# Minibinder variants against FdhE

The target was the bacterial formate dehydrogenase accessory protein FdhE.

Target sequence: MYIPENDLPADLRAIEASLDRAREELPALNSLLEAFGPLLVERTRLRHEAPGWSGPAPVVDADRFCQGVFLLADAGFEDMSAHLPEAAHRLLPLLMRSFPALAQELNALNAAIETGALAPEVLAAAGFGEIITVPQVNAETLSFAAAELVRPFVERQAQDLAQKVKDLPWRQTNCPVCGGSPNMSILRRTYDESEYIQAHGGRRFLRCSSCASEWPYKRVSCPACGCEEPDELVVLRDAARPHERADACHRCHTFLLCLDTGELIDLPDPGRGGPDHAAARPPGPAAGLRASGQAPLERPPGGVRRKDSSS

Starting binder sequence: MDEKIREELKGKLKKVSKNDNKLKLEIAEILFSDDPELREIRSLMLLANTYSPSDLFFRLAKKQILEKL

Predicted starting complex, target first:
């Protein structure tokens, strides 16, 4: 696992540096970048303020983990419902600005949250893929917004949990913490690498689309189909943006964005909040089980029967 | 940008769906070039695909790109 420093000023400087570079290199996107900048900053602030993992760490069964059972497979994330009204107050206005086509629906969602018509626990469930209905809000828009509201808390908990598995082997393409799919790869040069490995771009990590955890992955391998044939694995590049690549597989025709951090000469690591690192929210993350007031996968077994039809 | 490439890209973008990996890769291979116009189009596609993988945002990004073409 790559374990980032938990340093808010450094993270904010990295976001600003990435935005300044994007404005210079991508002038047609300036209005879009102006809208997204405040969103990226506020997500990062919320992540730093978010409660971390507070309960007992999940027990790590080394045999199950090495066979590809991710850390939260039987547990899920700790409940963040109590924090979602404040997260909505801070993020929904910025989401409306970033996605003007959704502004009317997001405003209706914000009103439902502010009035108490949508309970925080129901909003959290929607952020983990449960289907709910809110008047005047399209289901796809609701799923997107709810996931963005839980994301800072999910990322913060995953950062704490990554420490528990950082030295354990993981050879799967899904996230070792939450089971989510990767949305990009990252090449990182570490001081522990040989001079030869650093000259060839460093180590490959995959980044989780859901919790932003980073885990090592074999460089000459397609994450989607496992193809290891060099003639089938192609790097797509743009010389004007050498830090930005795509790793393509001609066997299964998938590609994954790749950030080469070694091409960010004289700049701080953009971190997880930069525009070059914008996380995609996949439909239905694998580790969506909540560590809420409900025990994971449990219903009250005795005493009170939920389907008691006695009249 | 070469007008033949512009018409090819426009045709592929009109046909592509979120689940068409082969056509998405063909589009990416066109867009990863040292051409300022293709760079701008590519960056919009990558931003939309990276930030939101939903079909809604894919359609919005595709519409913006087709308007630039």
């Amino acid at each position: 696992m790559y374990i980032p420093e938990n340093d808010l000023p450094a993270d904010l400087r990295a976001i600003e540096a990435s935005l300044d570079r994007a404005r210079e290199e991508l002038p047609a996107l300036n209005s879009l970048l102006e809208a997204f900048g405040p969103l990226l900053v506020e997500r990062t602030r919320l992540r730093h303020e978010a409660p971390g993992w507070s309960g007992p760490a999940p027990v790590v069964d080394a045999d199950r983990f090495c066979q590809g059972v991710f850390l939260l497979a039987d547990a899920g994330f700790e409940d963040m419902s109590a924090h979602l009204p404040e997260a909505a107050h801070r993020l929904l206005p910025l989401l409306m600005r970033s996605f003007p086509a959704l502004a009317q629906e997001l405003n209706a969602l914000n009103a439902a949250i502010e009035t108490g018509a949508l309970a925080p626990e129901v909003l959290a469930a929607a952020g983990f893929g449960e289907i709910i209905t809110v008047p005047q809000v399209n289901a796809e828009t609701l799923s997107f917004a709810a996931a963005e509201l839980v994301r800072p808390f999910v990322e913060r908990q995953a950062q704490d949990l990554a420490q528990k598995v950082k030295d354990l082997p993981w050879r799967q393409t899904n996230c070792p913490v939450c089971g989510g799919s990767p949305n990009m790869s990252i090449l990182r040069r570490t001081y522990d690498e040989s001079e030869y490995i650093q000259a060839h771009g460093g180590r490959r990590f995959l980044r989780c689309s859901s919790c932003a955890s980073e885990w090592p992955y074999k460089r000459v391998s397609c994450p989607a189909c496992g193809c290891e044939e060099p003639d089938e694995l192609v790097v797509l590049r743009d010389a004007a943006r050498p830090h930005e690549r795509a790793d393509a597989c001609h066997r299964c025709h998938t590609f994954l964005l790749c950030l080469d951090t070694g091409e960010l000469i004289d700049l701080p690591d953009p971190g997880r909040g930069g525009p070059d690192h914008a996380a995609a929210r996949p439909p239905g993350p694998a580790a969506g089980l909540r560590a809420s007031g409900q025990a994971p996968l449990e219903r009250p077994p005795g005493g009170v029967r939920r389907k008691d039809s006695s009249s | 940008m070469d007008e033949k490439i512009r018409e090819e890209l426009k045709g592929k973008l009109k046909k592509v769906s979120k689940n068409d990996n082969k056509l998405k890769l063909e589009i990416a291979e066109i867009l990863f070039s040292d051409d300022p116009e293709l760079r701008e189009i590519r960056s919009l596609m990558l931003l939309a695909n990276t930030y939101s993988p939903s079909d809604l945002f894919f359609r919005l990004a595709k519409k913006q790109i087709l308007e630039k073409l």

All structures and binding outcomes here were computed, not measured.

## Trial 1: Y51V

Y51V left predicted binding about the same, so the starting design remained the incumbent. In a binder loop, Tyr51 had rested against target Leu39, Leu40 and Phe99. Valine met Phe36 and Leu39 in a shifted pose, suggesting that a smaller nonpolar side chain could use the same hydrophobic patch.

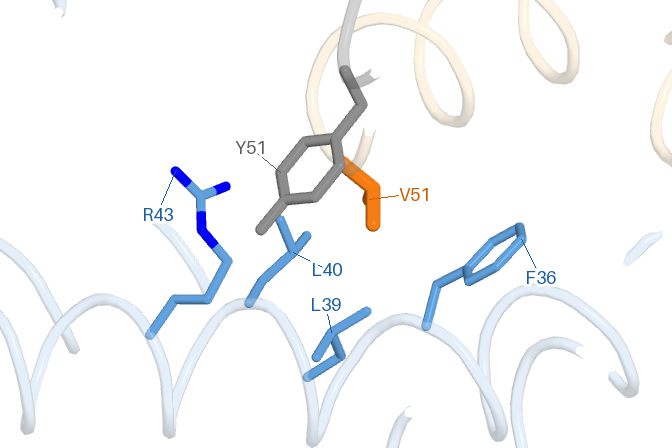
Y51V near target Phe36, Leu39 and Leu40, with the old binder overlaid on the new pose, the old side chain gray, the new one orange and target residues blue. Throughout, dashed lines are the polar contacts of just the one model drawn; some don't hold up in repeat predictions, and the text doesn't count them.

## Trial 2: L25A/D34N

L25A/D34N was strongly disfavored by the calculation, and the binder could not be placed reliably. Leu25, in binder helix 2, had lain against target His253 and Phe255, while loop residue Asp34 had sat near the like charge of target Asp238. Lost leucine packing seemed a likelier cause than removal of that charge, though neither mutation was tested alone.

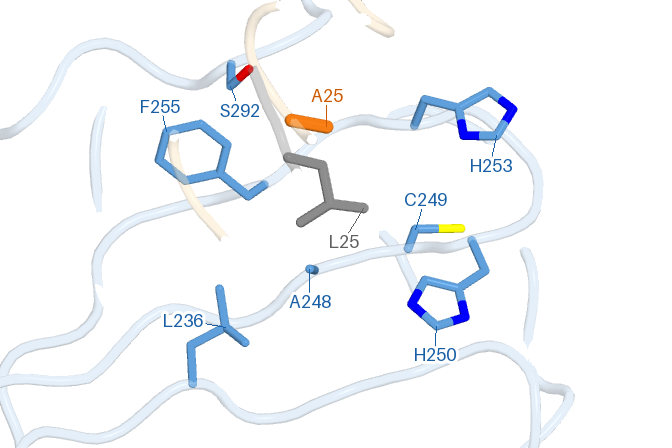
L25A beside target His250, His253 and Phe255.

## Trial 3: L44Y

L44Y was predicted to stabilize the complex and became the incumbent. In binder helix 3, Leu44 had contacted target Leu29, whereas tyrosine reached both Leu29 and Leu32. The larger ring probably covered more of this nonpolar surface. Binder Glu40 also gained contact with target Leu26, and binder Phe57 with target Phe36.

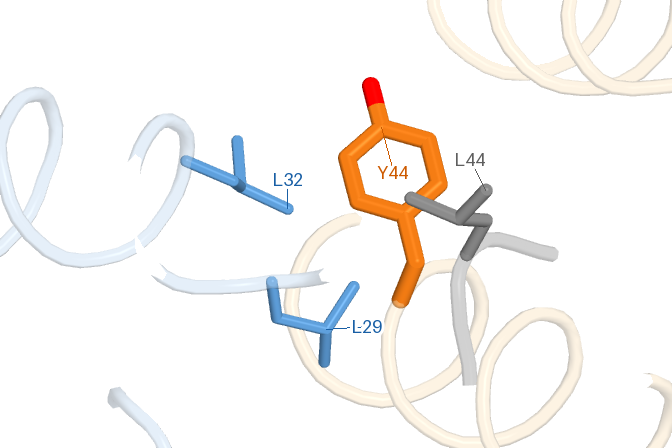
L44Y with target Leu29 and Leu32.

## Trial 4: E40A/N49Y

E40A/N49Y made little difference to the modelled interaction and was not kept. In helix 3, alanine retained Glu40's contact with target Leu26 and exchanged Ala28 for Leu29. Binder Asn49 had hydrogen-bonded to the backbone of target Ala287; tyrosine instead lay against Leu257, Ala286 and Ala287. The new packing may have offset the lost bond.

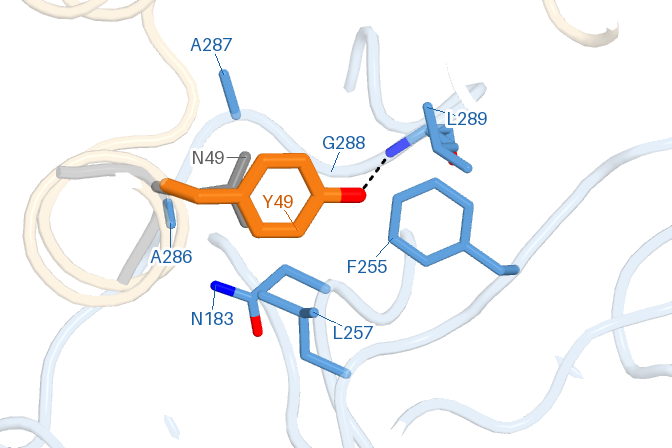
N49Y among target Leu257, Ala286, Ala287 and Leu289.

## Trial 5: Y51F/P53L

The calculation neither favored nor disfavored Y51F/P53L, and the incumbent stood. Lacking the hydroxyl, binder Phe51 lost a hydrogen bond to target Glu148 but stayed against Phe36 and Leu39 and added Phe99 and Phe144. Neighboring binder backbone formed hydrogen bonds to target Arg43 and Glu148, perhaps compensating. Loop position 53 only grazed the target with either side chain.

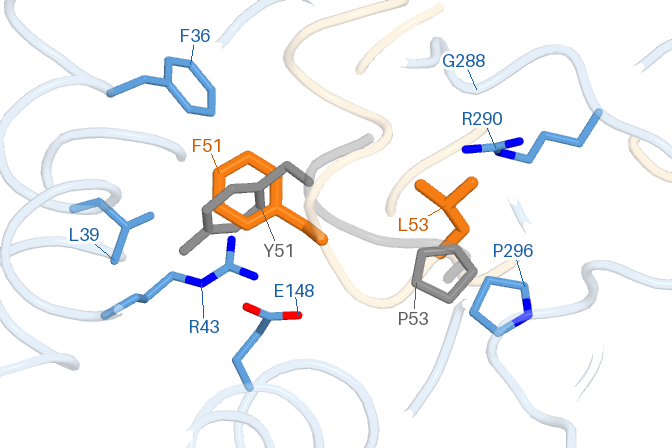
Y51F/P53L with target Phe36, Leu39, Arg43 and Glu148.

## Trial 6: R42T/M45Q/L46F

With R42T/M45Q/L46F, the modelled interaction got weaker, and these helix 3 mutations were dropped. Binder Arg42 had formed salt bridges with target Asp238 and Glu244, whereas the short, neutral threonine made no lasting contact. Gln45 lost methionine's packing against target Leu289, and Phe46 stayed on target Glu244 and Leu257 as the pose moved. The missing salt bridges offered a plausible explanation, although the other mutations could have contributed.

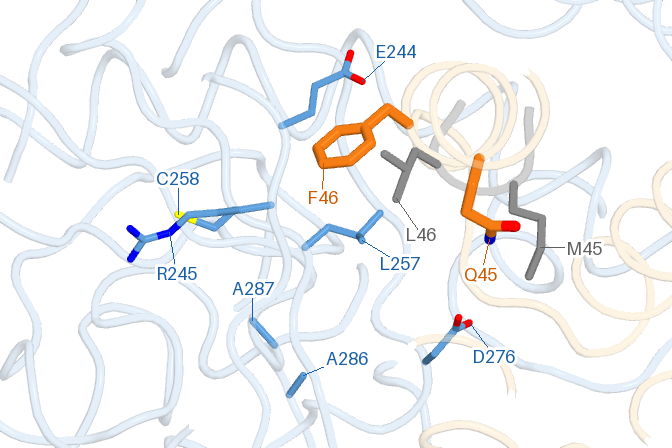
M45Q/L46F near target Glu244, Leu257 and Asp276.

## Trial 7: K18N/A28E/R59K

K18N/A28E/R59K was about as likely to bind as the incumbent, by the model, and was set aside. Binder loop residue 18 went from faint contact to none that persisted. In helix 2, Glu28 kept alanine's contact with target Phe255 and added Leu236. In helix 4, Lys59 lost arginine's salt bridge to target Glu140, so that bridge was either minor or compensated.

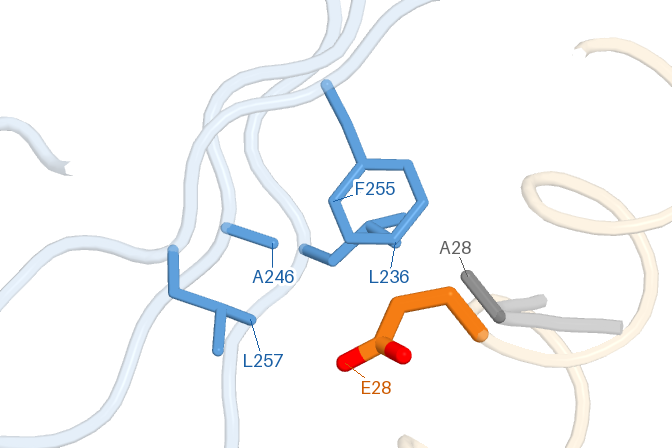
A28E beside target Leu236 and Phe255.

## Trial 8: L47Y

L47Y left the predicted stability of the complex essentially unchanged and was not retained. Leu47, in binder helix 3, had only brushed target Leu33 and Phe36. Tyrosine settled against Leu32, Leu33 and Pro275 in an altered pose, while binder Glu40 lost target Leu26. Fuller contact here thus brought no net predicted gain.

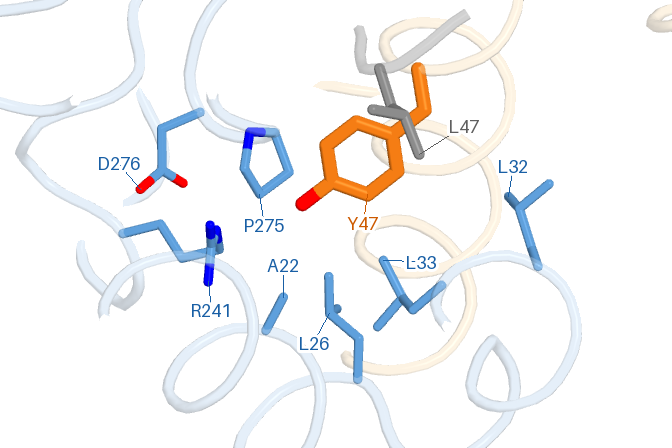
L47Y with target Leu32, Leu33 and Pro275.

## Trial 9: K24E/T50N/K68Y

K24E/T50N/K68Y was neutral in the calculation, leaving the incumbent in place. Binder residue 24, in helix 2, traded target Ala291 for Ala286. Residue 50 in helix 3 stayed in glancing contact around target Arg207, as did residue 68 in helix 4 at target Ala28. Such light contacts probably explained the tolerance for different chemistry.

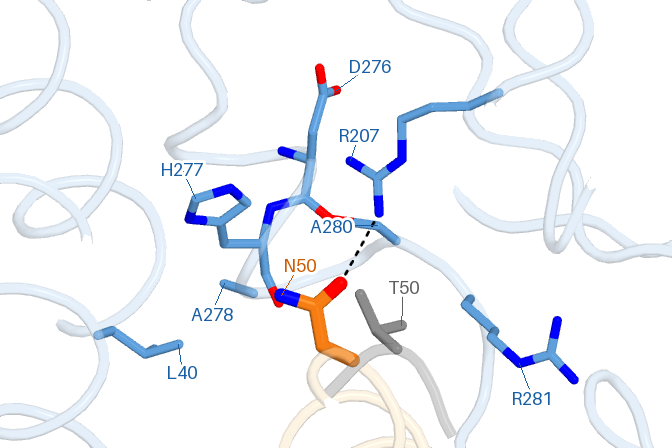
T50N near target Arg207, Ala278 and Arg281.

## Trial 10: L25K/E40L/R59K

L25K/E40L/R59K was predicted to destabilize the complex and was discarded. Binder Lys25 gained a hydrogen bond to target His250 but gave up leucine's contact with Phe255. Leu40 lay against target Ala28 and Leu29, losing Leu26, and Lys59 this time preserved the salt bridge to target Glu140. Replacing nonpolar packing with a charge at position 25 may have been costly, though the effect was not isolated.

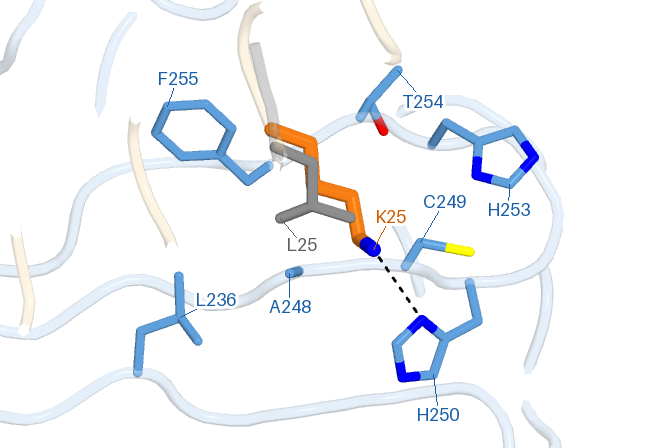
L25K among target Ala248, His250, His253 and Phe255.

## Trial 11: K24E/F32G/Y51L

By the model, K24E/F32G/Y51L was far less likely to bind; it yielded no dependable pose and was dropped. Binder loop residue Phe32 had spanned target Leu236, Arg237, Arg245, Ala246 and Leu257. Glycine would remove that packing and loosen the backbone. Because K24E and other nonpolar residues at position 51 had been tolerated, F32G was the likeliest cause.

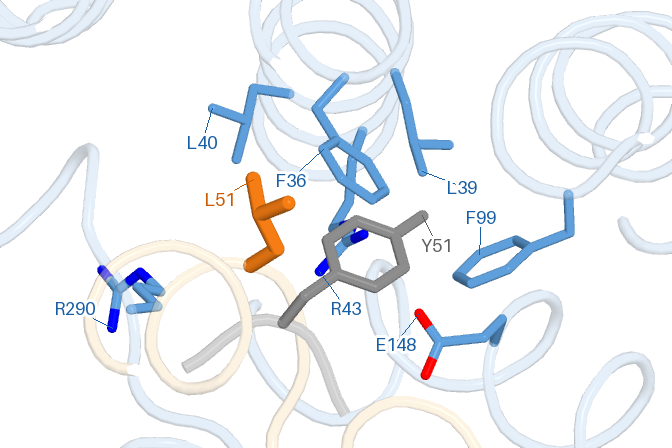
Y51L with target Phe36, Leu39, Arg43 and Glu148.

## Trial 12: L46M/L47F

The calculation favored L46M/L47F, and both mutations joined L44Y in the incumbent. The pose shifted, with binder Met46 still against target Glu244 and Leu257. Phe47 engaged target Leu33, Phe36 and Leu40, a patch that leucine had only skimmed. A purely nonpolar ring may have suited it better than tyrosine had, but Met46's share could not be separated.

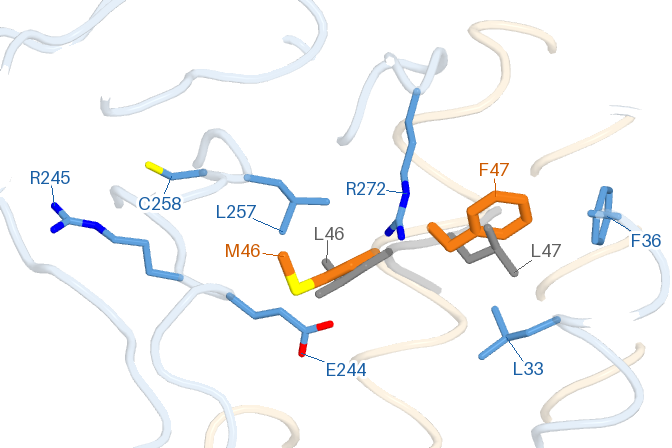
L46M/L47F beside target Leu33, Phe36, Glu244 and Leu257.

## Trial 13: N21P/M46F

N21P/M46F weakened the modelled interaction and was not kept. In binder helix 2, Pro21 retained target His253 but lost Thr254. Phe46 added contacts along target Pro283 to Pro285, including backbone hydrogen bonds, yet the pose moved and binder Glu40 lost its hold on target Ala28 and Leu29. Proline may have disturbed its helix, or the bulky ring may have displaced helix 3.

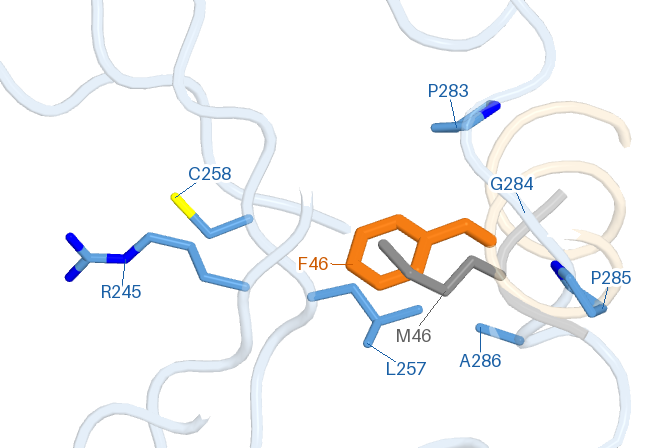
M46F near target Arg245, Leu257, Pro283, Gly284 and Pro285.

## Trial 14: A61M

A61M produced no appreciable change in predicted binding and was not carried forward. Ala61, in binder helix 4, had made no consistent contact, whereas methionine reached target Phe36 and Phe99. The contacts did not explain why this apparently suitable packing brought no benefit.

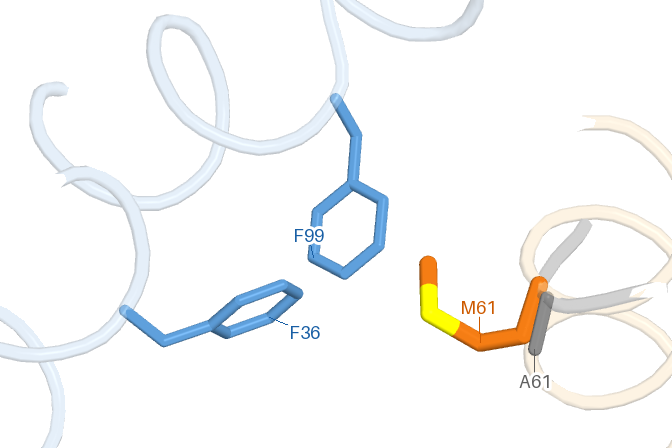
A61M with target Phe36 and Phe99.

## Trial 15: M45F/M46L/Q64R

With M45F/M46L/Q64R, the modelled interaction got stronger, and this variant became the incumbent. Binder Phe45 made light contact with target Phe255, the restored Leu46 lay against target Glu244, and Arg64 in helix 4 grazed target Ser31 and Leu32. As the pose shifted, binder Lys68 gained a hydrogen bond to the backbone of target Ala28, and binder Asp34 no longer sat close to target Asp238. The gain may have owed more to this repositioning than to the modest direct contacts.

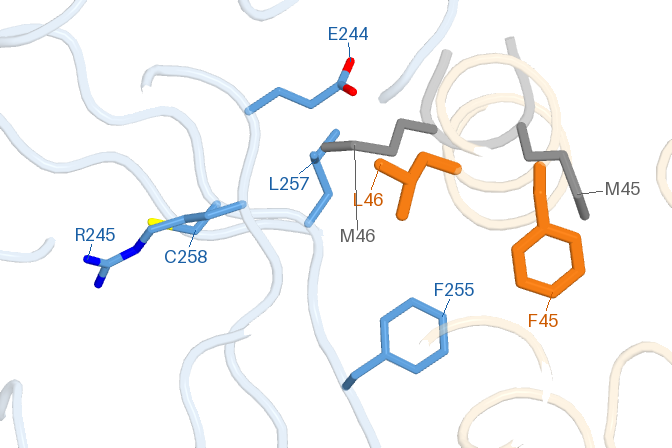
M45F/M46L beside target Glu244, Phe255 and Leu257.

## Trial 16: L25Y/E40I/Y51N

L25Y/E40I/Y51N was predicted to destabilize the complex severely and was discarded. Binder Tyr25 hydrogen-bonded to target His250 but lost Phe255, and binder Glu29 lost its own bond to that histidine. Ile40 could not keep glutamate's hydrogen bond to the backbone of target Ala28. Asn51 left target Arg43, Phe144 and Glu148 for Ala278 and Ala280. The pose changed, and losses at several sites probably added up.

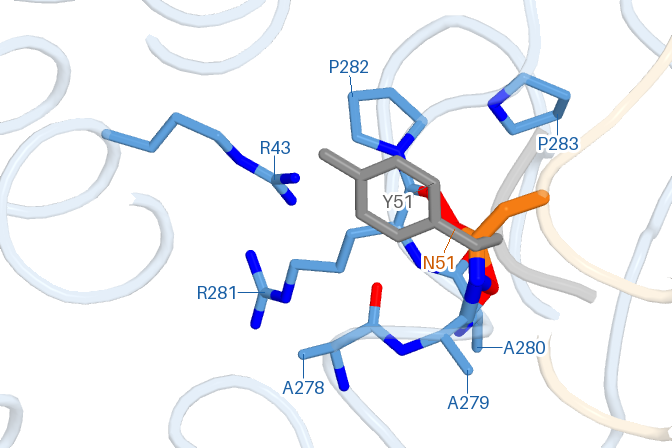
Y51N near target Arg43, Ala278 and Ala280.

## The resulting design and what the predictions favor

The best design came from trial 15 and was far more likely to bind than the start, by the model. It carried L44Y/M45F/L47F/Q64R, and its interface was predicted with confidence.

Final binder sequence: MDEKIREELKGKLKKVSKNDNKLKLEIAEILFSDDPELREIRSYFLFANTYSPSDLFFRLAKKRILEKL

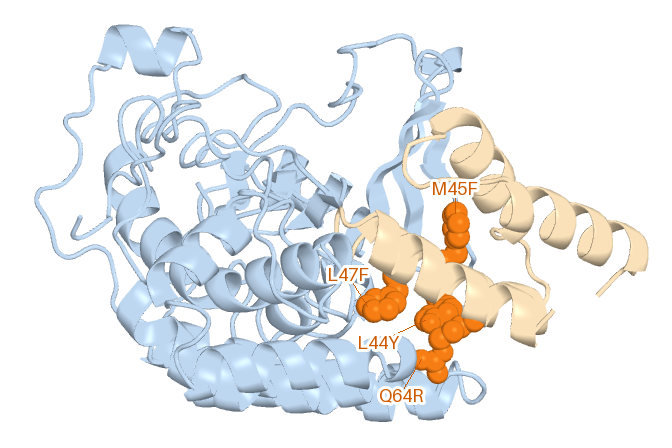
The whole final complex, with the target pale blue, the binder pale orange and side chains that differ from the start as orange spheres.

The predictions favor aromatic side chains on binder helix 3 facing the target's Leu29, Leu32 and Phe36. Tyr44 had direct support, while Phe47 improved the prediction only in combination, as did Phe45 and Arg64 elsewhere. They also favor keeping binder Leu25 against target His253 and Phe255, binder Phe32 on the patch around target Leu236, and binder Arg42 paired with target Asp238 and Glu244, although this evidence came from combined mutations. Binder position 51 accepted tyrosine, phenylalanine or valine, suggesting that it mainly needs nonpolar surface.

The calculations argue against small, charged or bulky polar replacements for binder Leu25, glycine at 32 and loss of the positive charge at 42. Proline at 21, phenylalanine at 46 and asparagine at 51 also appeared only in disfavored combinations. Extra contacts at 28, 49 and 61 brought no net predicted gain, so the models favor preserving the existing hydrophobic contacts and the Arg42 salt bridges while filling the nonpolar surface opposite positions 44 and 47.